Designing a nanobody against the ribonuclease P protein

Our target was the ribonuclease P protein component from Pseudomonadota: MSAVERLTQWTEFQAVMAAGSVARTPHFVLHQWRPTQTNLAGPEFEKTPALFSLDVLMLGALTPKRWAKRAVTRNLIRRQIHSVSQEFAAQLRPTPYVVRLRTTFDTQKFISASSDALKIAVREELTQLFGKAISP

The starting nanobody, numbered sequentially like the target, was: EVQLVESGGGLVQPGGSLTLSCAASGFIFSIYSMAWYRQAPGKKRELVAGVDEDGRIGYMDSVKGRFTISRDNAKNSVYLQMNSLRAEDTAVYYCAAFIMGDEVRLYWGQGTLVTVSS

In silico complex, binder last:
Amino acid sequence: MSAVERLTQWTEFQAVMAAGSVARTPHFVLHQWRPTQTNLAGPEFEKTPALFSLDVLMLGALTPKRWAKRAVTRNLIRRQIHSVSQEFAAQLRPTPYVVRLRTTFDTQKFISASSDALKIAVREELTQLFGKAISP
Amino acid sequence: EVQLVESGGGLVQPGGSLTLSCAASGFIFSIYSMAWYRQAPGKKRELVAGVDEDGRIGYMDSVKGRFTISRDNAKNSVYLQMNSLRAEDTAVYYCAAFIMGDEVRLYWGQGTLVTVSS
């Protein structure tokens, strides 16, 4: 059974996001840590091999408050990020990833919708996001 | 124009304290992650402490419990309180700012020297 371990430390999130993105959708960006990527210009960052075990699939979910003001919304999105990532676990490279919410879901579109309608929209988009990441 | 201006460095005895300040301008401060890095002579620049736009904080292991990072969005400033200073903390300290968009871009200040010596 494949397990997707979770990123928990700010330094882990920062390291993965600094490595750059590998897929995007209207509301999400997928970042992947790759040891040979140098997406930042400037002074050399201290690499953190001790932070990441080789050949371990890890995932962090980042939902900035400016894009999702309510905690219930952030929690719903984070739960779906983790849930959908498990569905793709066998197909993802065994490296650290971060899924980052990059903009607000249109409140006009979801004002009268239940949390189920937002959940469905989030899940469909995340399926697209991870689908892009596994397409060579 | 993006500017990060560090201040507060100097000479201090082991066990002493210093507060570093970084004044930022030329960007929307509240949506940036802010960090302090340091570089000792002959060594690579290393992350010391960081704080993101939502207030999440991280420290390197060797400074946990001794250093405190904070930000003040109203003053466009980030601070590093350094207590219980040791000789190995001697370095040029740099303020840095970054935002996660389609590409990560990191902005640097010019640095402020901290020397811990008896």

Every structure and outcome here came from computer prediction, and nothing was measured at the bench.

The first candidate made two changes in the binder's CDR3, I to D at position 99 and L to I at position 106. The prediction was essentially a draw. I106 kept the contact with target F45 and added A18, while D99 lost the isoleucine's faint touch on target R66. Some contacts appeared in the binder's framework and others vanished from CDR2, perhaps cancelling out. The starting design remained our template, the best design so far.

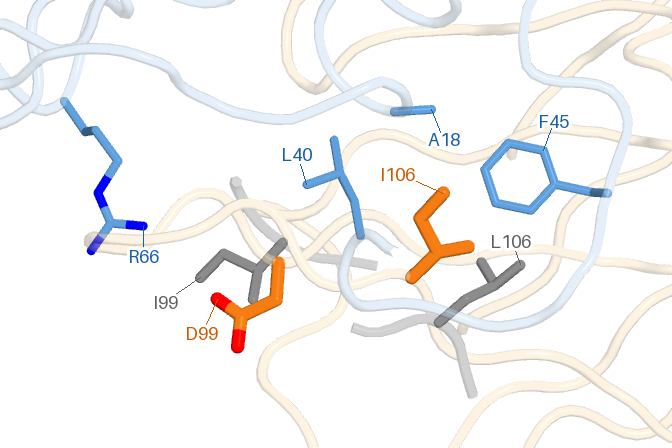
Here are I to D at position 99 and L to I at position 106, old side chains gray and new ones orange, with target A18, F45 and R66 in blue. Dashes in these pictures mark polar contacts in a single prediction; the description keeps to bonds found in a majority of the models.

Next came I to F at position 31 in CDR1 and M to L at position 100 in CDR3, and with them a large predicted loss. I31 had rested against target R66, and M100 against target M17 and R100. The candidate could not be placed reliably on the target, so we had no new contacts to tell us which change mattered.

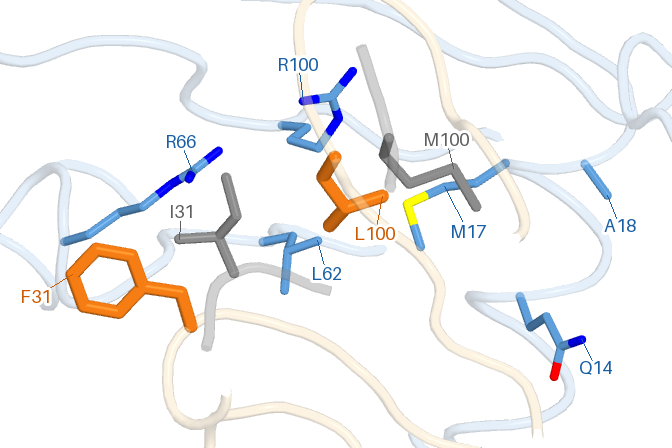
I to F at position 31 and M to L at position 100 appear with target M17, R66 and R100.

The third candidate paired R to G at position 56 in CDR2 with L to Y at position 106 in CDR3. The predicted loss was large. R56 had only grazed target W10 and L62, while L106 had leaned on target F45. No dependable complex emerged; tyrosine may have been too bulky, or glycine may have loosened the loop.

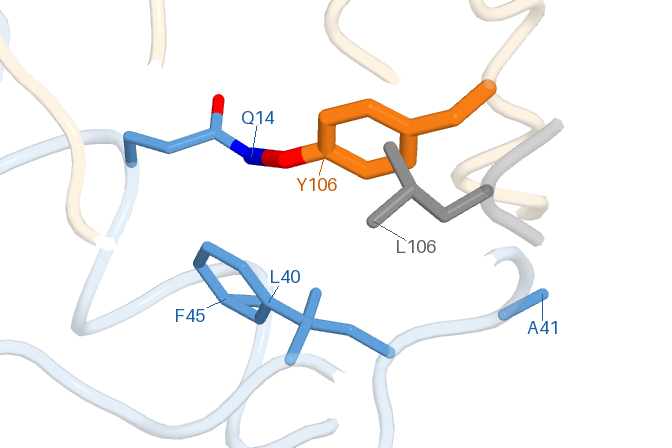
L to Y at position 106 is shown with target Q14, L40 and F45.

Changing G to Q at position 50 in CDR2 and V to L at position 104 in CDR3 brought a steep predicted loss. G50 had lain at the edge of target W10, and V104 against target L40. Both replacements needed more room, so crowding was plausible, although the modelled complex was too uncertain to show it.

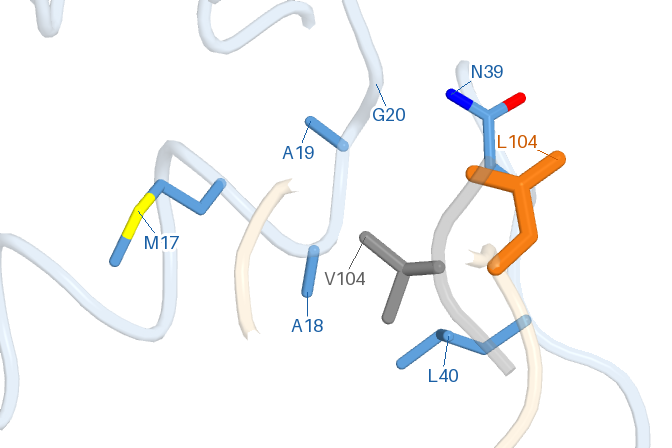
V to L at position 104, overlaid on the template's pose, appears with target M17, A18 and L40.

The fifth candidate combined I to D at position 99 with M to F at position 100, both in CDR3. It produced a predicted gain and became the template. Where isoleucine had brushed target R66, the negatively charged D99 formed a salt bridge. F100 kept methionine's contacts with target M17 and R100, reached L62 and P64, and hydrogen bonded through its backbone to W67. Meanwhile, binder E53 left target R66 for the backbone of K65. Remember that D99 had found no steady partner in the first candidate, so its salt bridge seemed to depend on its surroundings.

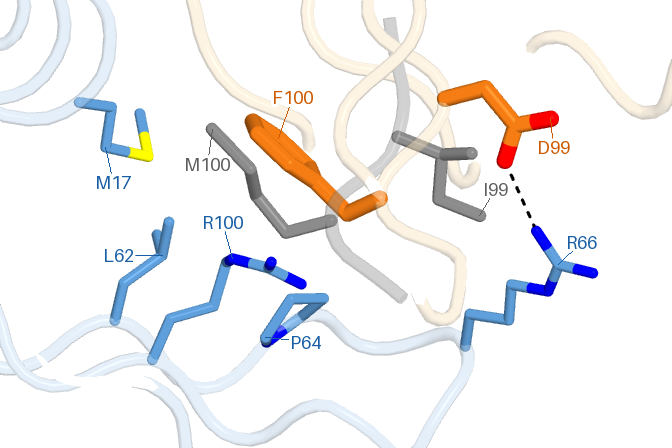
I to D at position 99 and M to F at position 100 appear with target M17, P64 and R66, the old binder overlaid on the new pose.

Staying in CDR3, we had D to W at position 99 and G to Y at position 101. The result was a large predicted loss, with no credible placement. Tryptophan could not replace the salt bridge to target R66, and tyrosine may have disturbed the turn where the glycine's backbone had bonded to target R100.

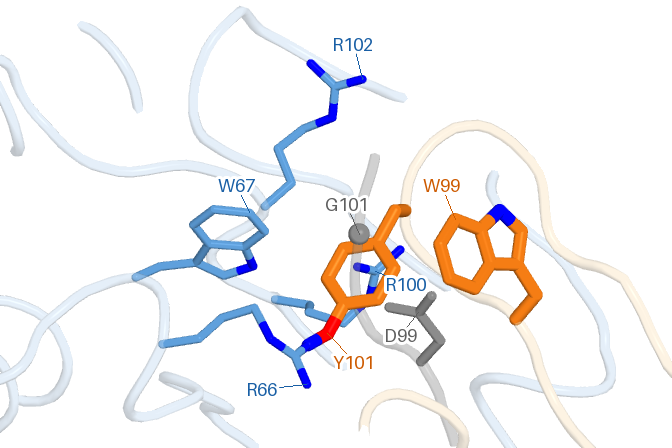
D to W at position 99 and G to Y at position 101 are drawn with target R66, W67 and R100.

The seventh candidate carried Y to L at position 59 in CDR2 and F to L at position 98 in CDR3, and it showed a predicted loss. Position 59 only skimmed target T11 either way. But F98 had pressed against target W10 and Q14, which leucine hardly reached, suggesting that this spot suited a broad aromatic ring.

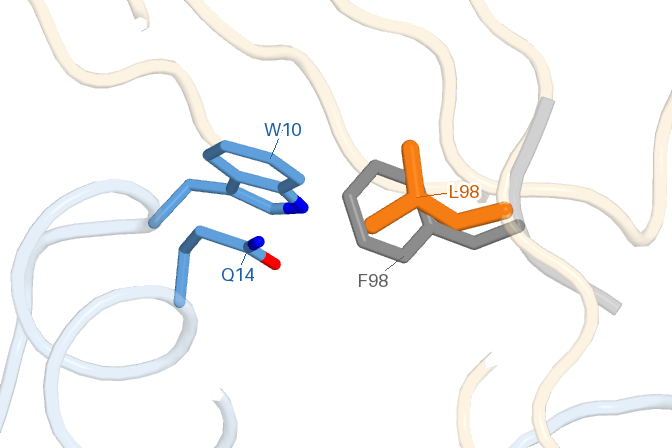
F to L at position 98 is seen with target W10 and Q14.

Then came F to Y at position 98 and F to L at position 100, both in CDR3. This pair earned a predicted gain and was carried forward. Y98 kept a ring against target W10 and Q14 and also reached L40. L100 gave up target L62 but retained M17 and P64, and its backbone bonded to target R100 as well as W67. Binder I57 also gained a backbone hydrogen bond with target W10. Leucine at 100 was thus acceptable here, hinting that the second candidate had suffered from F31 or from its different background.

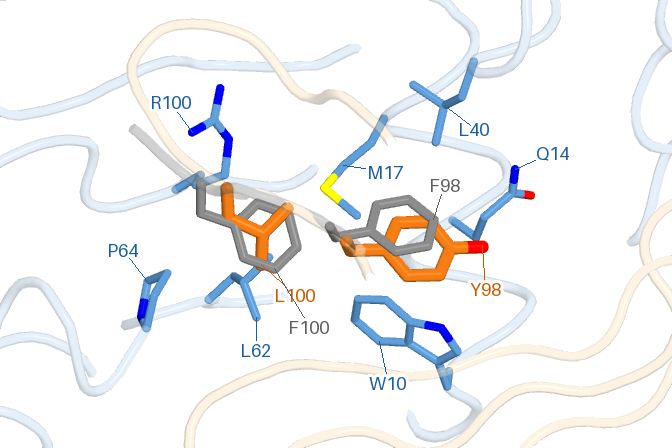
F to Y at position 98 and F to L at position 100 appear with target W10, Q14, M17 and L40.

The ninth candidate changed I to Y at position 31 in CDR1 and V to F at position 104 in CDR3. A predicted loss followed. Y31 stayed on target R66 and traded K65 for a hydrogen bond to K69, while F104 touched target M17 as well as L40. However, binder I57 and Y98 both lost contacts with target W10. The larger rings may have shifted the binder away from that tryptophan.

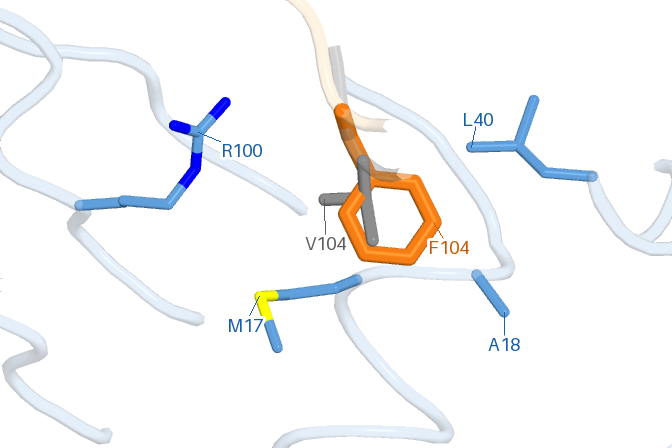
V to F at position 104 is shown with target M17, L40 and R100.

In CDR2, G to L at position 50 together with V to Y at position 51 gave a large predicted loss. Both original residues had been just within reach of target W10, and the candidate found no convincing fit. Both candidates that enlarged G50 had now fared badly, suggesting a tight space, though neither changed it alone.

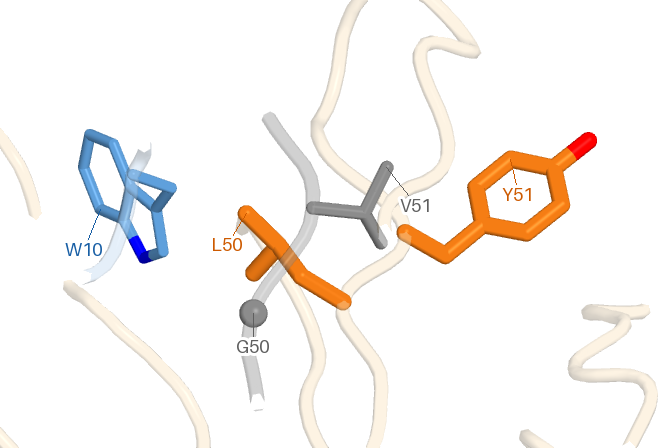
G to L at position 50 and V to Y at position 51 are drawn with target W10.

The eleventh candidate took Y to F at position 32 in CDR1 and E to M at position 53 in CDR2. It suffered a heavy predicted loss. Y32 had lightly touched target R66, and E53 had hydrogen bonded to the backbone of target K65. No trustworthy structure resulted, but removing a hydroxyl and a negative charge probably suited this basic loop poorly.

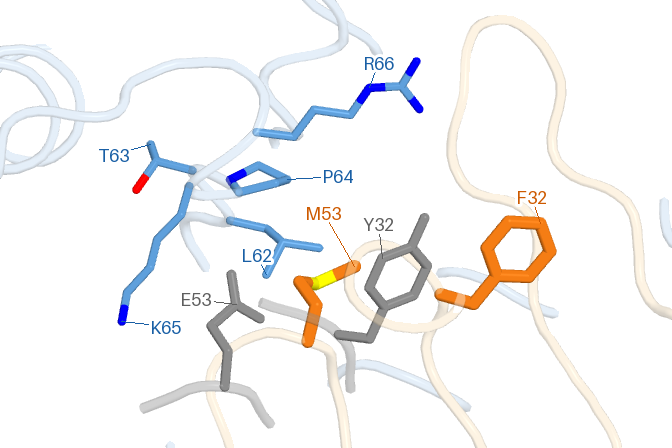
Y to F at position 32 and E to M at position 53 appear with target P64, K65 and R66.

With G to E at position 55 in CDR2 and Y to F at position 98 in CDR3, we saw a predicted loss. Position 55 had no stable partner before or after. F98 kept target Q14 but lost W10 and L40. The tyrosine's hydroxyl may have helped seat the ring, although phenylalanine had reached W10 in earlier designs, so replacing the flexible glycine could also have mattered.

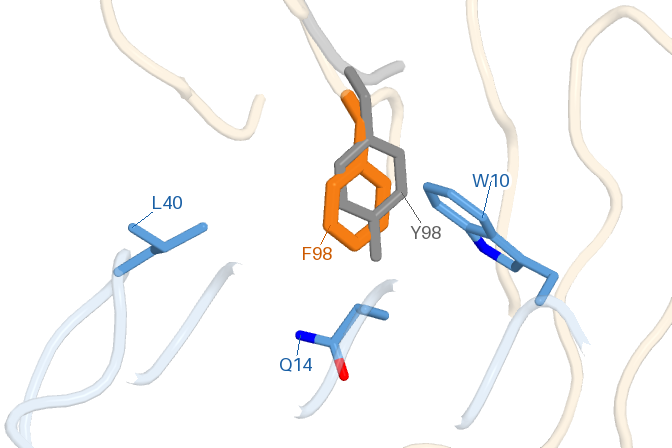
Y to F at position 98 is seen with target W10, Q14 and L40.

The thirteenth candidate joined D to Q at position 54 in CDR2 with D to Y at position 99 in CDR3. Here the predicted loss was large, and the placement unreliable. The aspartates had formed salt bridges with target K65 and R66, respectively. Neutral replacements could not, which again suggested a preference for acids along that loop.

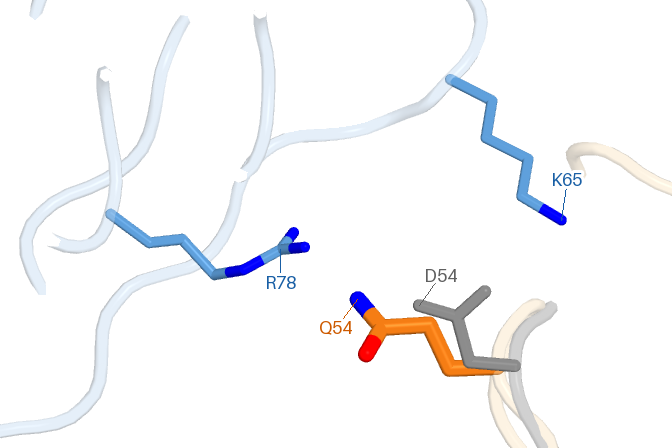
D to Q at position 54, overlaid on the template's pose, appears with target K65 and R78.

Next were I to Q at position 31 in CDR1 and E to D at position 53 in CDR2. They yielded a predicted gain, and both entered the template. Q31 lay against target K65 and R66, as isoleucine had. The shorter D53 kept the charge and the bond to the backbone of target K65, and added a bond from its own backbone. Binder D54 lost its salt bridge to that lysine, while binder R56 bonded to the backbone of target A61. CDR2 may have settled more snugly, though neither change was tested alone.

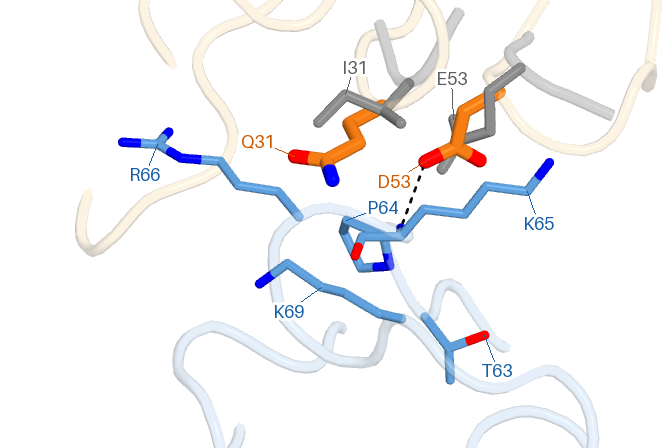
I to Q at position 31 and E to D at position 53 are shown with target P64, K65 and R66.

The fifteenth candidate changed D to K at position 53 and G to R at position 58, both in CDR2. That meant a large predicted loss. D53 had held target K65, and G58 had skirted target Q9, W10 and T11. Without a reliable complex, we could only suspect charge repulsion at one site and crowding at the other.

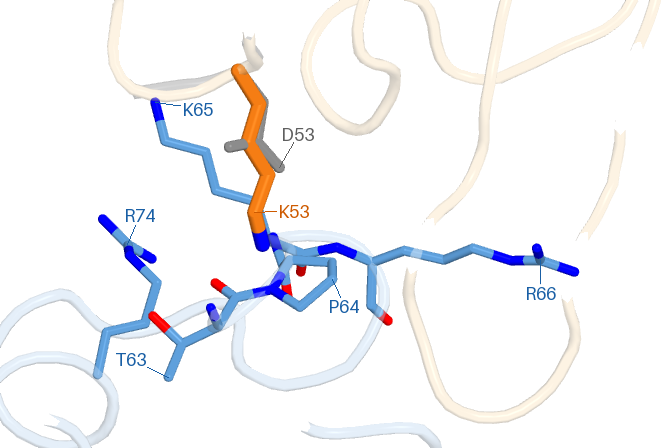
D to K at position 53, overlaid on the template's pose, appears with target K65, R66 and R74.

The best design overall was therefore the fourteenth candidate, a large predicted gain over the start, with a confidently modelled interface. It carried Q31, D53, Y98, D99 and L100.

Its sequence was: EVQLVESGGGLVQPGGSLTLSCAASGFIFSQYSMAWYRQAPGKKRELVAGVDDDGRIGYMDSVKGRFTISRDNAKNSVYLQMNSLRAEDTAVYYCAAYDLGDEVRLYWGQGTLVTVSS

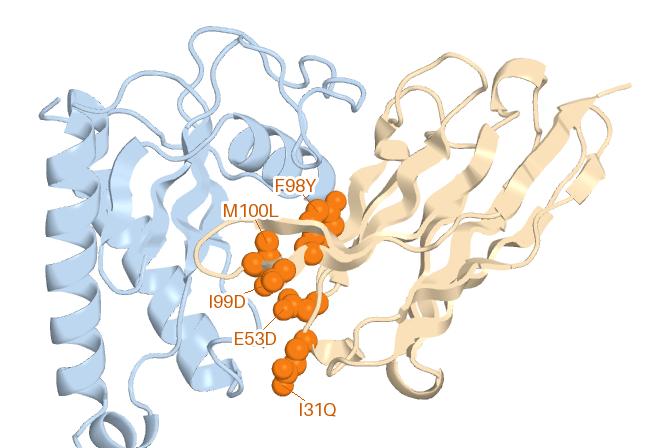
The whole final complex shows the target in pale blue, the binder in pale orange and the side chains that differ from the start as orange spheres.

So what did this target want from a binder? The predictions favored acids facing its basic residues: binder D53 at target K65, D99 at R66, D54 at R78, and D102 and E103 at R102 and R24. They favored an aromatic ring at binder position 98, with tyrosine meeting target W10, Q14 and L40, and a hydrophobic side chain at 100 against target M17 and P64. Binder V104 and L106 covered target L40, while framework K44, R45 and W108 met target F45.

Because changes came in pairs, the warnings were tentative. The predictions favored keeping the binder's glycines at 50, 58 and 101, avoiding large rings at 31, 99, 104 and 106, and preserving the negative charges facing target K65 and R66.